Designing a minibinder against a Pseudomonas LacI family regulator

The target was a LacI family transcriptional regulator from Pseudomonas, possibly a single domain of it.

Target sequence: MDSRPVVHLFSALAPSTKTLGPSAEAVRALAARGRGQRIARTTRQLLALGHRRIMLVSGPERDALLTNADLYGHCQVMLAEGLPLLPRLELEAAIEPVWPELATLLDEVAPTALLCSRDTLVAGLEAAVRRHAGLAGLVIVGPGSGAAGLVTSRH

Starting binder sequence: MRLTRRQRRRQRLFRRLSRAFDRLLAAAERHARRPSRRSRRRFARAYDRFNEAMDELMAFDRR

Predicted starting complex, target first:
Amino acid sequence: MDSRPVVHLFSALAPSTKTLGPSAEAVRALAARGRGQRIARTTRQLLALGHRRIMLVSGPERDALLTNADLYGHCQVMLAEGLPLLPRLELEAAIEPVWPELATLLDEVAPTALLCSRDTLVAGLEAAVRRHAGLAGLVIVGPGSGAAGLVTSRH
Amino acid sequence: MRLTRRQRRRQRLFRRLSRAFDRLLAAAERHARRPSRRSRRRFARAYDRFNEAMDELMAFDRR
């Protein structure tokens, strides 16, 4: 068992917030590059598994830069392959109250895969889709998936 | 290999989007390295142009 020195947490001292670091906006923009790259990678993995109709799903996001970076990463791959861009789905909160409307939308758009912008959206969508027989084959993935993690839910 | 008029237009919109994204990242990097009122304004313009290019592509693709 490796040990680290114990940090003394006498929290009576508040450090100065004056630093010469990057602005929060610039940090978000640099993070947007990484988000787009992960979405592009996951999109390519879904294509390798045979998916051609992939719907991007995002949660509530107030920063259009991050949302559009995800879209850019997805679009980059789909357009390079000559494949259509499906409508983007934006989910606010709990899925269950909006499930009837969501299920209708999924039936109309007919994606074979949902690519979620956050891993936290995946479990809720899987639970909801499991209760809808017409969507049993729908693959749902998040941006943190590796190649080995791109499988349908376990049964 | 052969592109239709619609596909050529789509390709041009995507190239504009790709260039706007590259400029946005460059502006963000410059602002993060040397923060100033000028670099913030340049970042803000690049941010708006990227979002506009994305909106144009999505609107075009919906038609």

Every structure described here, and every gain, loss or lack of effect, is a computational estimate and was not measured.

The first mutant, L24→F in the binder's first helix, was inferior by the score to the starting design, which served as the baseline. Neither sequence could be placed reliably on the target, so contacts offered no explanation, and the larger side chain was not kept.

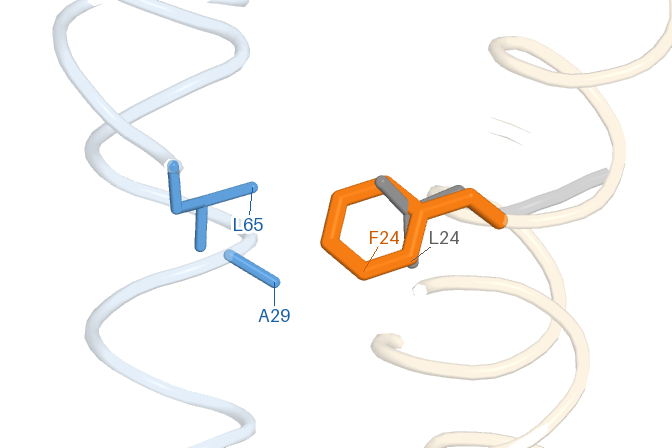
L24→F near target A29 and L65, with the old binder laid onto the new pose; in the close-ups the old side chain is gray, the new one orange and target residues blue. Dashes in these pictures mark polar contacts in a single prediction; some don't hold up in repeat predictions, and the text doesn't count them.

L17→I + F21→V, both in the first helix, was expected to hurt. The binding position was again uncertain before and after. Both new residues branch at the beta carbon, which tends to suit helices less well, but that was only a possible cause.

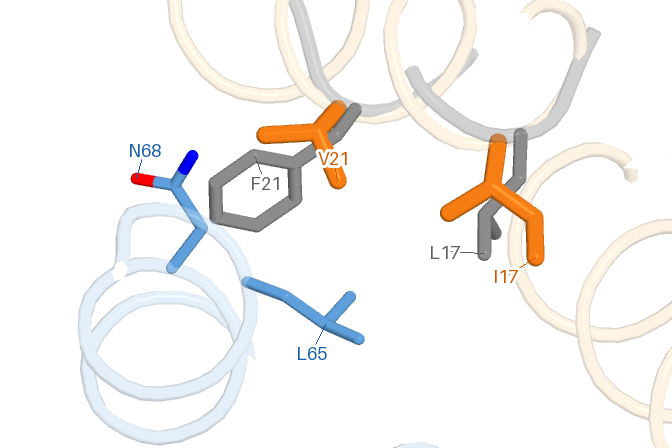
L17→I + F21→V with target L65 and N68, the old binder laid onto the new pose.

L24→E + F43→Y, one change in each helix, was expected to enhance affinity greatly. The binder now had a well-defined position. Its E24 lay against target L65 and N68 and hydrogen-bonded to N68, while its Y43 hydrogen-bonded to the backbone of target L65. Leucine and phenylalanine side chains cannot form such bonds, so the new polar groups plausibly fixed the orientation, although their contributions could not be separated. This mutant became the baseline.

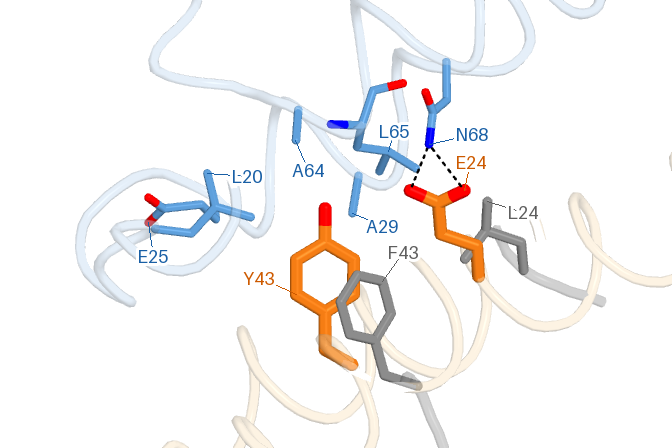
L24→E + F43→Y with target residues including A64, L65 and N68.

F14→L in the first helix was far inferior by the score. The binder's F14 had rested against target Y72, C75, Q76 and L79, and with leucine the complex could no longer be modelled with confidence. Since both residues are hydrophobic, this patch probably needed the size and flat face of the ring.

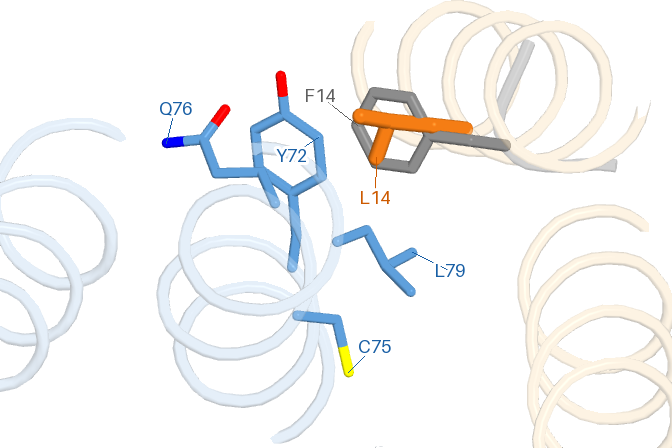
F14→L with target Y72, C75, Q76 and L79.

A large gain in affinity was predicted for A32→E + M54→L. In the first helix, A32 had touched target E25 and A26, whereas E32 reached target V27. In the second, M54 had contacted target L71 and C75, and L54 kept only L71. The binder's Y43 also gained contact with target P22 and L65. Leucine is less flexible than methionine and may have seated the helix better, but neither change was tested alone. Both were carried into the new baseline.

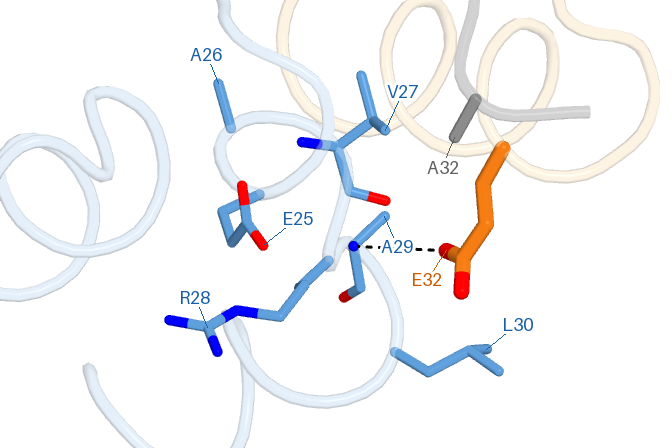
A32→E beside the target stretch from E25 to L30.

M58→I in the second helix was expected to help. Methionine had lain against target P5, L85 and P87; isoleucine kept the first two and exchanged P87 for R88. Nearby, the binder's L54 also met target R88, its D55 formed a salt bridge with that arginine, and its D61 reached target P84. Binder E32, Y43 and L57 lost their packing against target V27, L65 and L79, respectively. The more compact side chain apparently let this end of the helix settle around the arginine, and the mutant became the baseline.

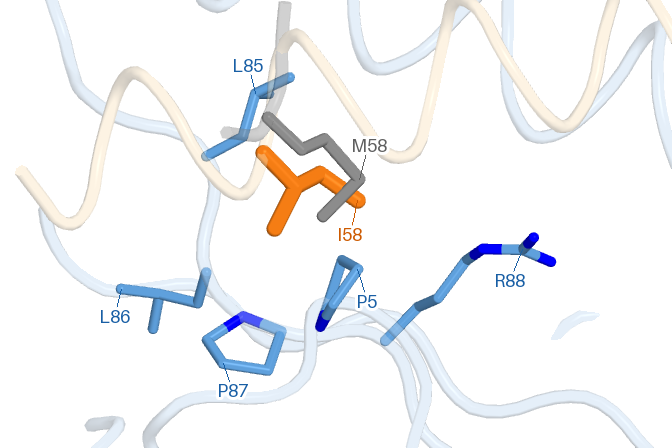
M58→I with target P5 and L85 through R88.

D61→V, near the end of the second helix, was expected to reduce affinity sharply. The aspartate had touched target P84 and hydrogen-bonded to the backbone of target L85. Valine met target L79 instead, and the binder shifted. Despite new contacts from binder E32 and L57, its R10 lost both target L79 and a hydrogen bond to the backbone of target L83, and its L17 left target C75. Removing a polar anchor seemed to have disturbed both helices.

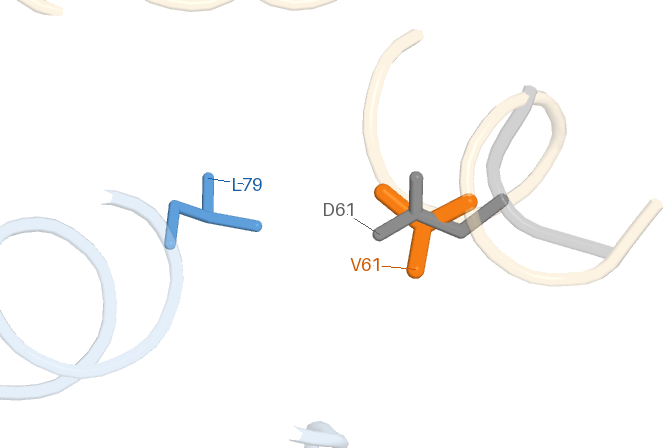
D61→V with target L79, the old binder laid onto the new pose.

E29→D + D61→T was also expected to hurt badly. In the first helix, binder residue 29 moved from target A29 to target E25, while T61 only grazed target P84 and L85, without the backbone bond. Binder D22 gained a salt bridge to target R33, but the R10 bond to target L83, the D55 bridge to target R88 and the I58 contact with target P5 all disappeared. The weakened hold on the target's loop was a likely cause, and either change could have been responsible.

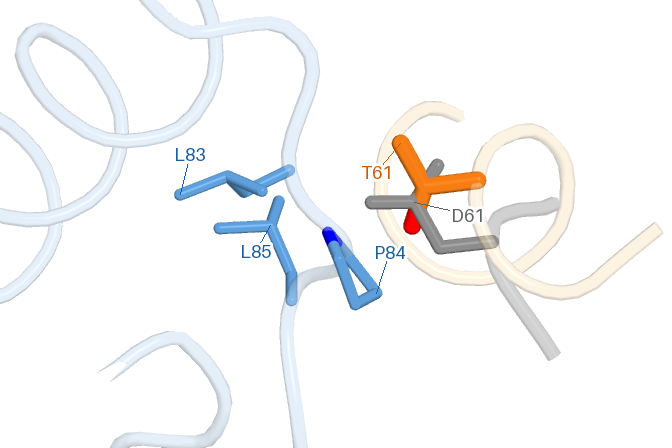
D61→T with target L83, P84 and L85.

Y47→S + D61→T, both in the second helix, was inferior by the score. This time T61 contacted target P84 and L85 and kept the backbone hydrogen bond, so threonine could fill that role in some settings. The binder's Y47 had covered target A64 and N68, whereas serine offered only a hydrogen bond to N68. Binder Y43 gained target R28 and L57 regained target L79, but L17 lost target C75 and I58 lost target R88. The missing ring may have cost more than the new bond supplied.

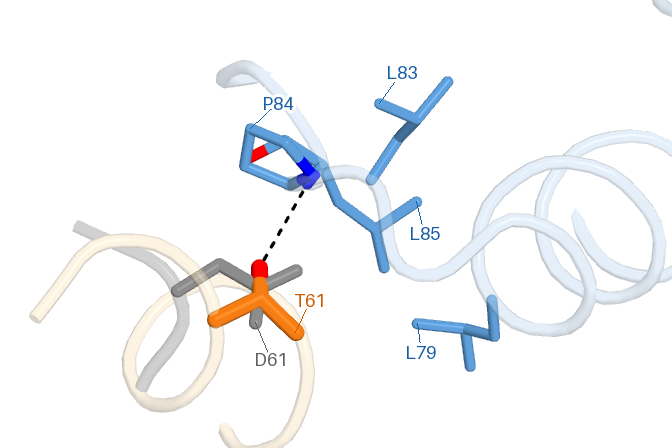
D61→T with target L79, L83, P84 and L85.

S18→D + A28→K in the first helix was expected to leave affinity about the same. Binder D18 touched and hydrogen-bonded to target Y72 just as serine had. Binder A28 had scarcely reached the target, while K28 lay against target L65 and formed a salt bridge with target D63. However, the binder's E32 now sat close to that same negative charge, and its F21 lost target N68; target P87 merely traded binder R62 for I58. Gains and losses may have cancelled, and the baseline stayed.

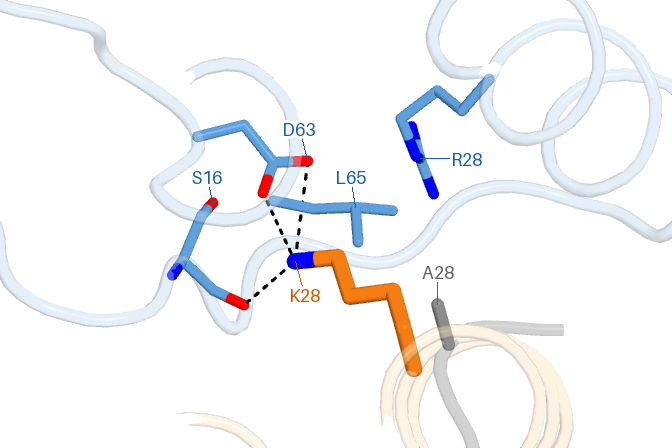
A28→K with target S16, R28, D63 and L65.

R33→K + L54→D was expected to reduce affinity severely. In the first helix, R33 had only brushed target E25, and lysine made no lasting contact. Binder L54 had lain against target L71 and R88. Aspartate abandoned the leucine and formed a salt bridge with R88, while binder D55 lost its own. In effect, one bridge replaced another and a hydrophobic contact was given up, which made position 54 the likelier source of the loss.

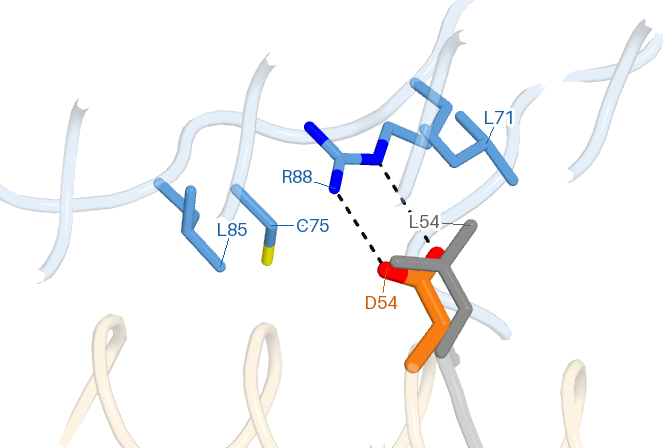
L54→D with target L71, C75, L85 and R88.

R10→M + I58→V proved far inferior by the score, and no reliable pose remained. The binder's R10, in the first helix, had lain along target L79 and hydrogen-bonded to the backbone of target L83, a bond that methionine's side chain cannot provide. Valine had one carbon fewer than I58 with which to fill the space by target P5, L85 and R88. Either loss could have mattered.

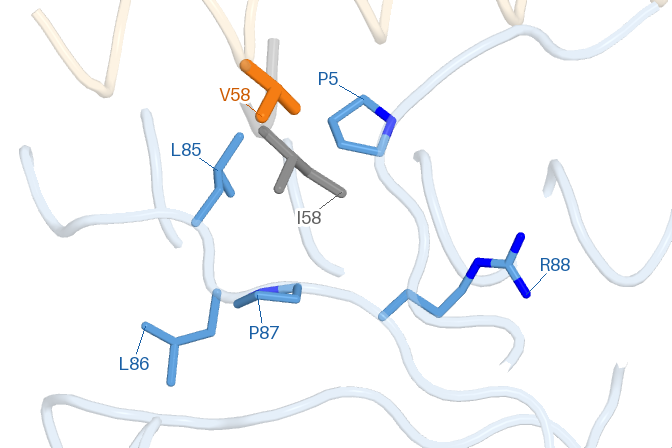
I58→V with target P5 and L85 through R88.

A steep fall in affinity was predicted for R10→M + D61→E, which likewise left the binder's position unresolved. The changes struck the two binder residues that bonded to the target backbone at L83 and L85. Glutamate kept the charge of D61, but its extra length may have misplaced the carboxylate. Both mutants containing M10 had done poorly, which cast suspicion on that change without isolating it.

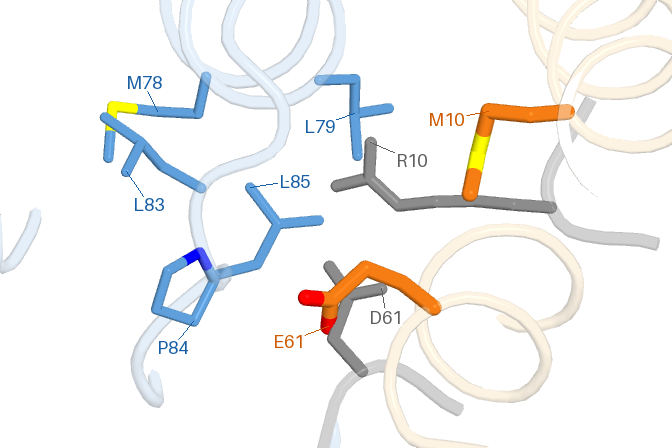
R10→M + D61→E with target M78, L79, L83, P84 and L85.

Y47→F + F50→M in the second helix was expected to hurt a great deal. Binder Y47 had contacted target A64 and N68, and binder F50 had contacted target N68 and Y72. Without the hydroxyl of one and the ring of the other, the complex had no dependable arrangement. The aromatic pair may have fitted this target helix too closely to tolerate even mild substitutions.

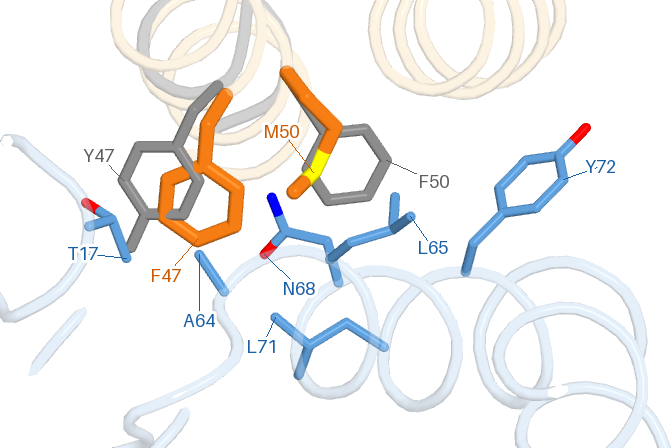
Y47→F + F50→M with target A64, N68, L71 and Y72, the mutant laid onto the baseline pose.

R10→Y + I58→E was far inferior by the score and could not be positioned with confidence. Tyrosine lacked the flexible, charged arm with which binder R10 had reached the backbone of target L83. Glutamate brought a charge to where binder I58 had met the nonpolar target residues P5 and L85. Both were plausible penalties.

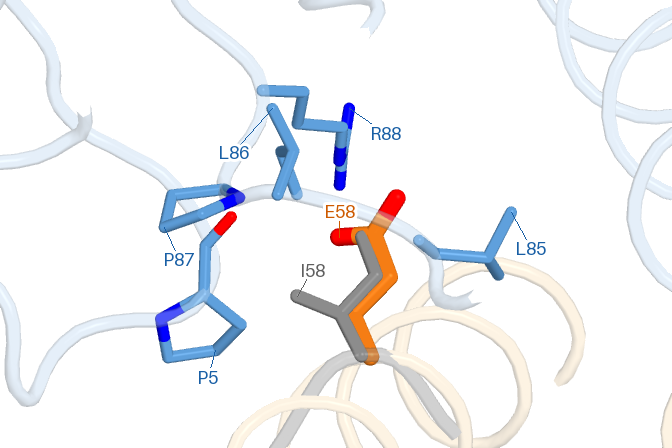
I58→E with target P5 and L85 through R88, the mutant laid onto the baseline pose.

E32→S was essentially neutral by the score. In the baseline, binder E32 rested against target A24, E25 and A26. Serine made no persistent contact, and binder F21 lost target N68, yet little followed from this. The glutamate's contacts therefore seemed dispensable, hinting that M54→L had mattered more in their joint gain. The baseline retained E32.

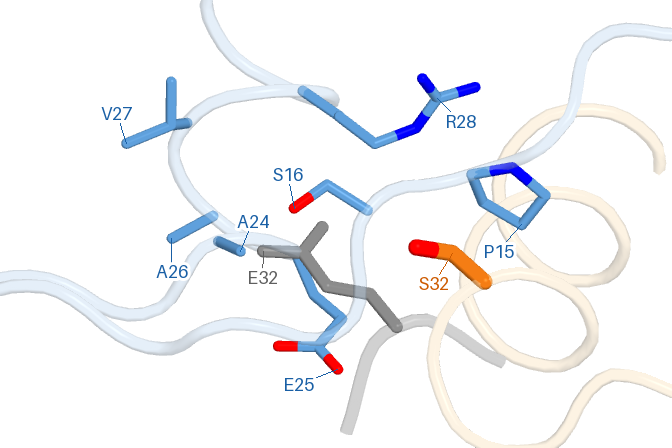
E32→S with target residues including A24, E25 and A26.

E32→R + F50→I was expected to reduce affinity drastically, and the pose became uncertain. Binder position 32 had tolerated losing its contacts, although a bulky, positive arginine might still have interfered. The stronger suspect was the removal of the binder's F50 ring from target N68 and Y72, a loss shared with the mutant containing M50.

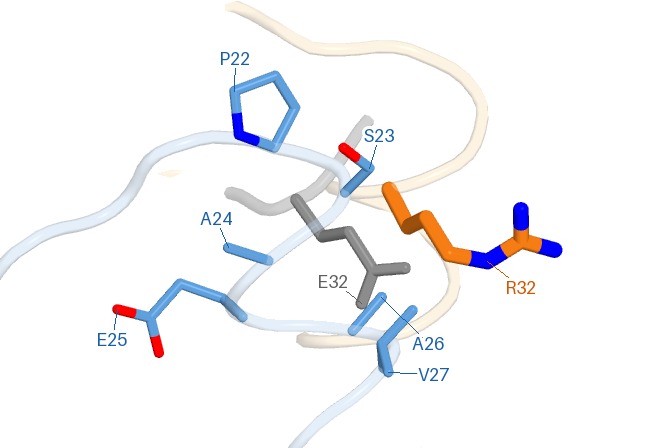
E32→R beside the target stretch from P22 to V27.

L54→W was expected to hurt. Binder L54 had touched target L71 and R88, while tryptophan reached target L71, C75 and L85. At the same time, binder D55 lost its salt bridge to target R88 and binder I58 lost contact with it too. The large ring probably crowded its neighbours away from the arginine, so that broader hydrophobic contact at one position came at a net cost.

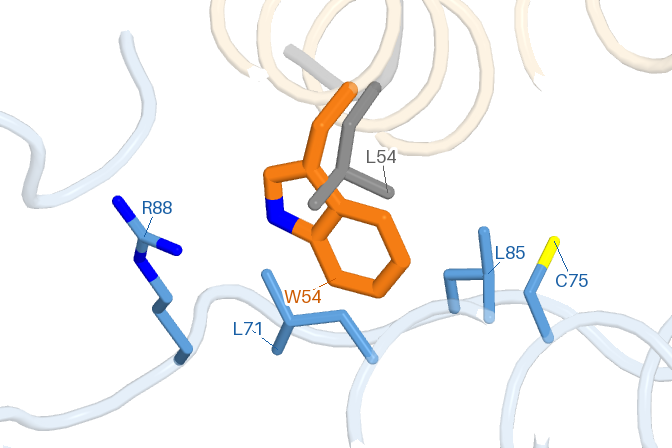
L54→W with target L71, C75, L85 and R88.

Y47→E + I58→E was far inferior by the score. Binder E47 kept target A64 but lost N68. Binder E58 touched target R88 and formed a salt bridge with it, but gave up target P5 and L85. The binder's Y43 also lost its bond to the backbone of target L65, while its D61 and R62 left target P84 and P87. A new charge pair apparently could not repay losses along the whole second helix.

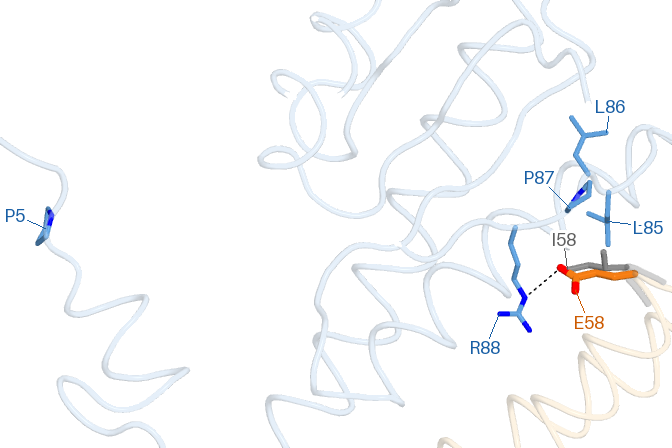
I58→E with target P5 and L85 through R88.

The best design overall was thus the baseline carrying L24→E + F43→Y + A32→E + M54→L + M58→I. It was far superior to the start by the score and had a confidently predicted interface.

Final binder sequence: MRLTRRQRRRQRLFRRLSRAFDRELAAAERHERRPSRRSRRRYARAYDRFNEALDELIAFDRR

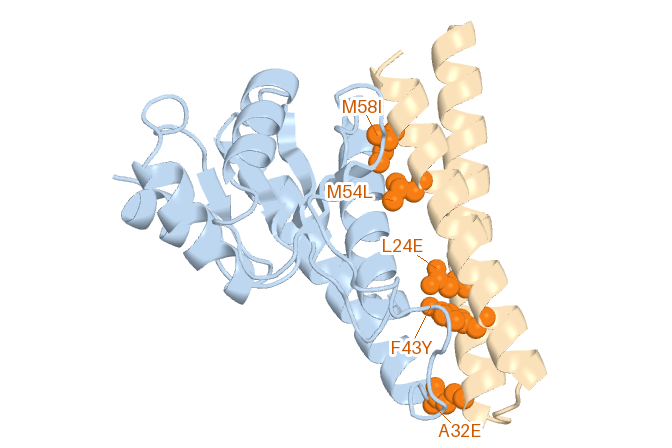
The final complex, with the target pale blue, the binder pale orange and the side chains that differ from the start shown as orange spheres.

The predictions favored a binder that covered the target helix from A64 to L79 with aromatic and aliphatic side chains. Binder F14 had the clearest support, since leucine alone could not replace it. Binder L17, F21, Y47 and F50 completed that surface, though these were changed only in pairs. Medium-sized hydrophobic residues did best at binder positions 54 and 58, with leucine against target L71 and isoleucine against target P5 and L85, leaving room for binder D55 to pair with target R88.

Around this core, the predictions favored hydrogen-bonding side chains at both ends: binder E24 and Y43 toward target N68 and the L65 backbone, and binder R10 and D61 toward the backbone of target L83 and L85. Binder positions 18, 28 and 32 appeared more tolerant. The changes to avoid were removing the core rings, replacing the polar anchors with nonpolar residues, putting a bulky ring at position 54, and trading hydrophobic contact at 54 or 58 for a salt bridge.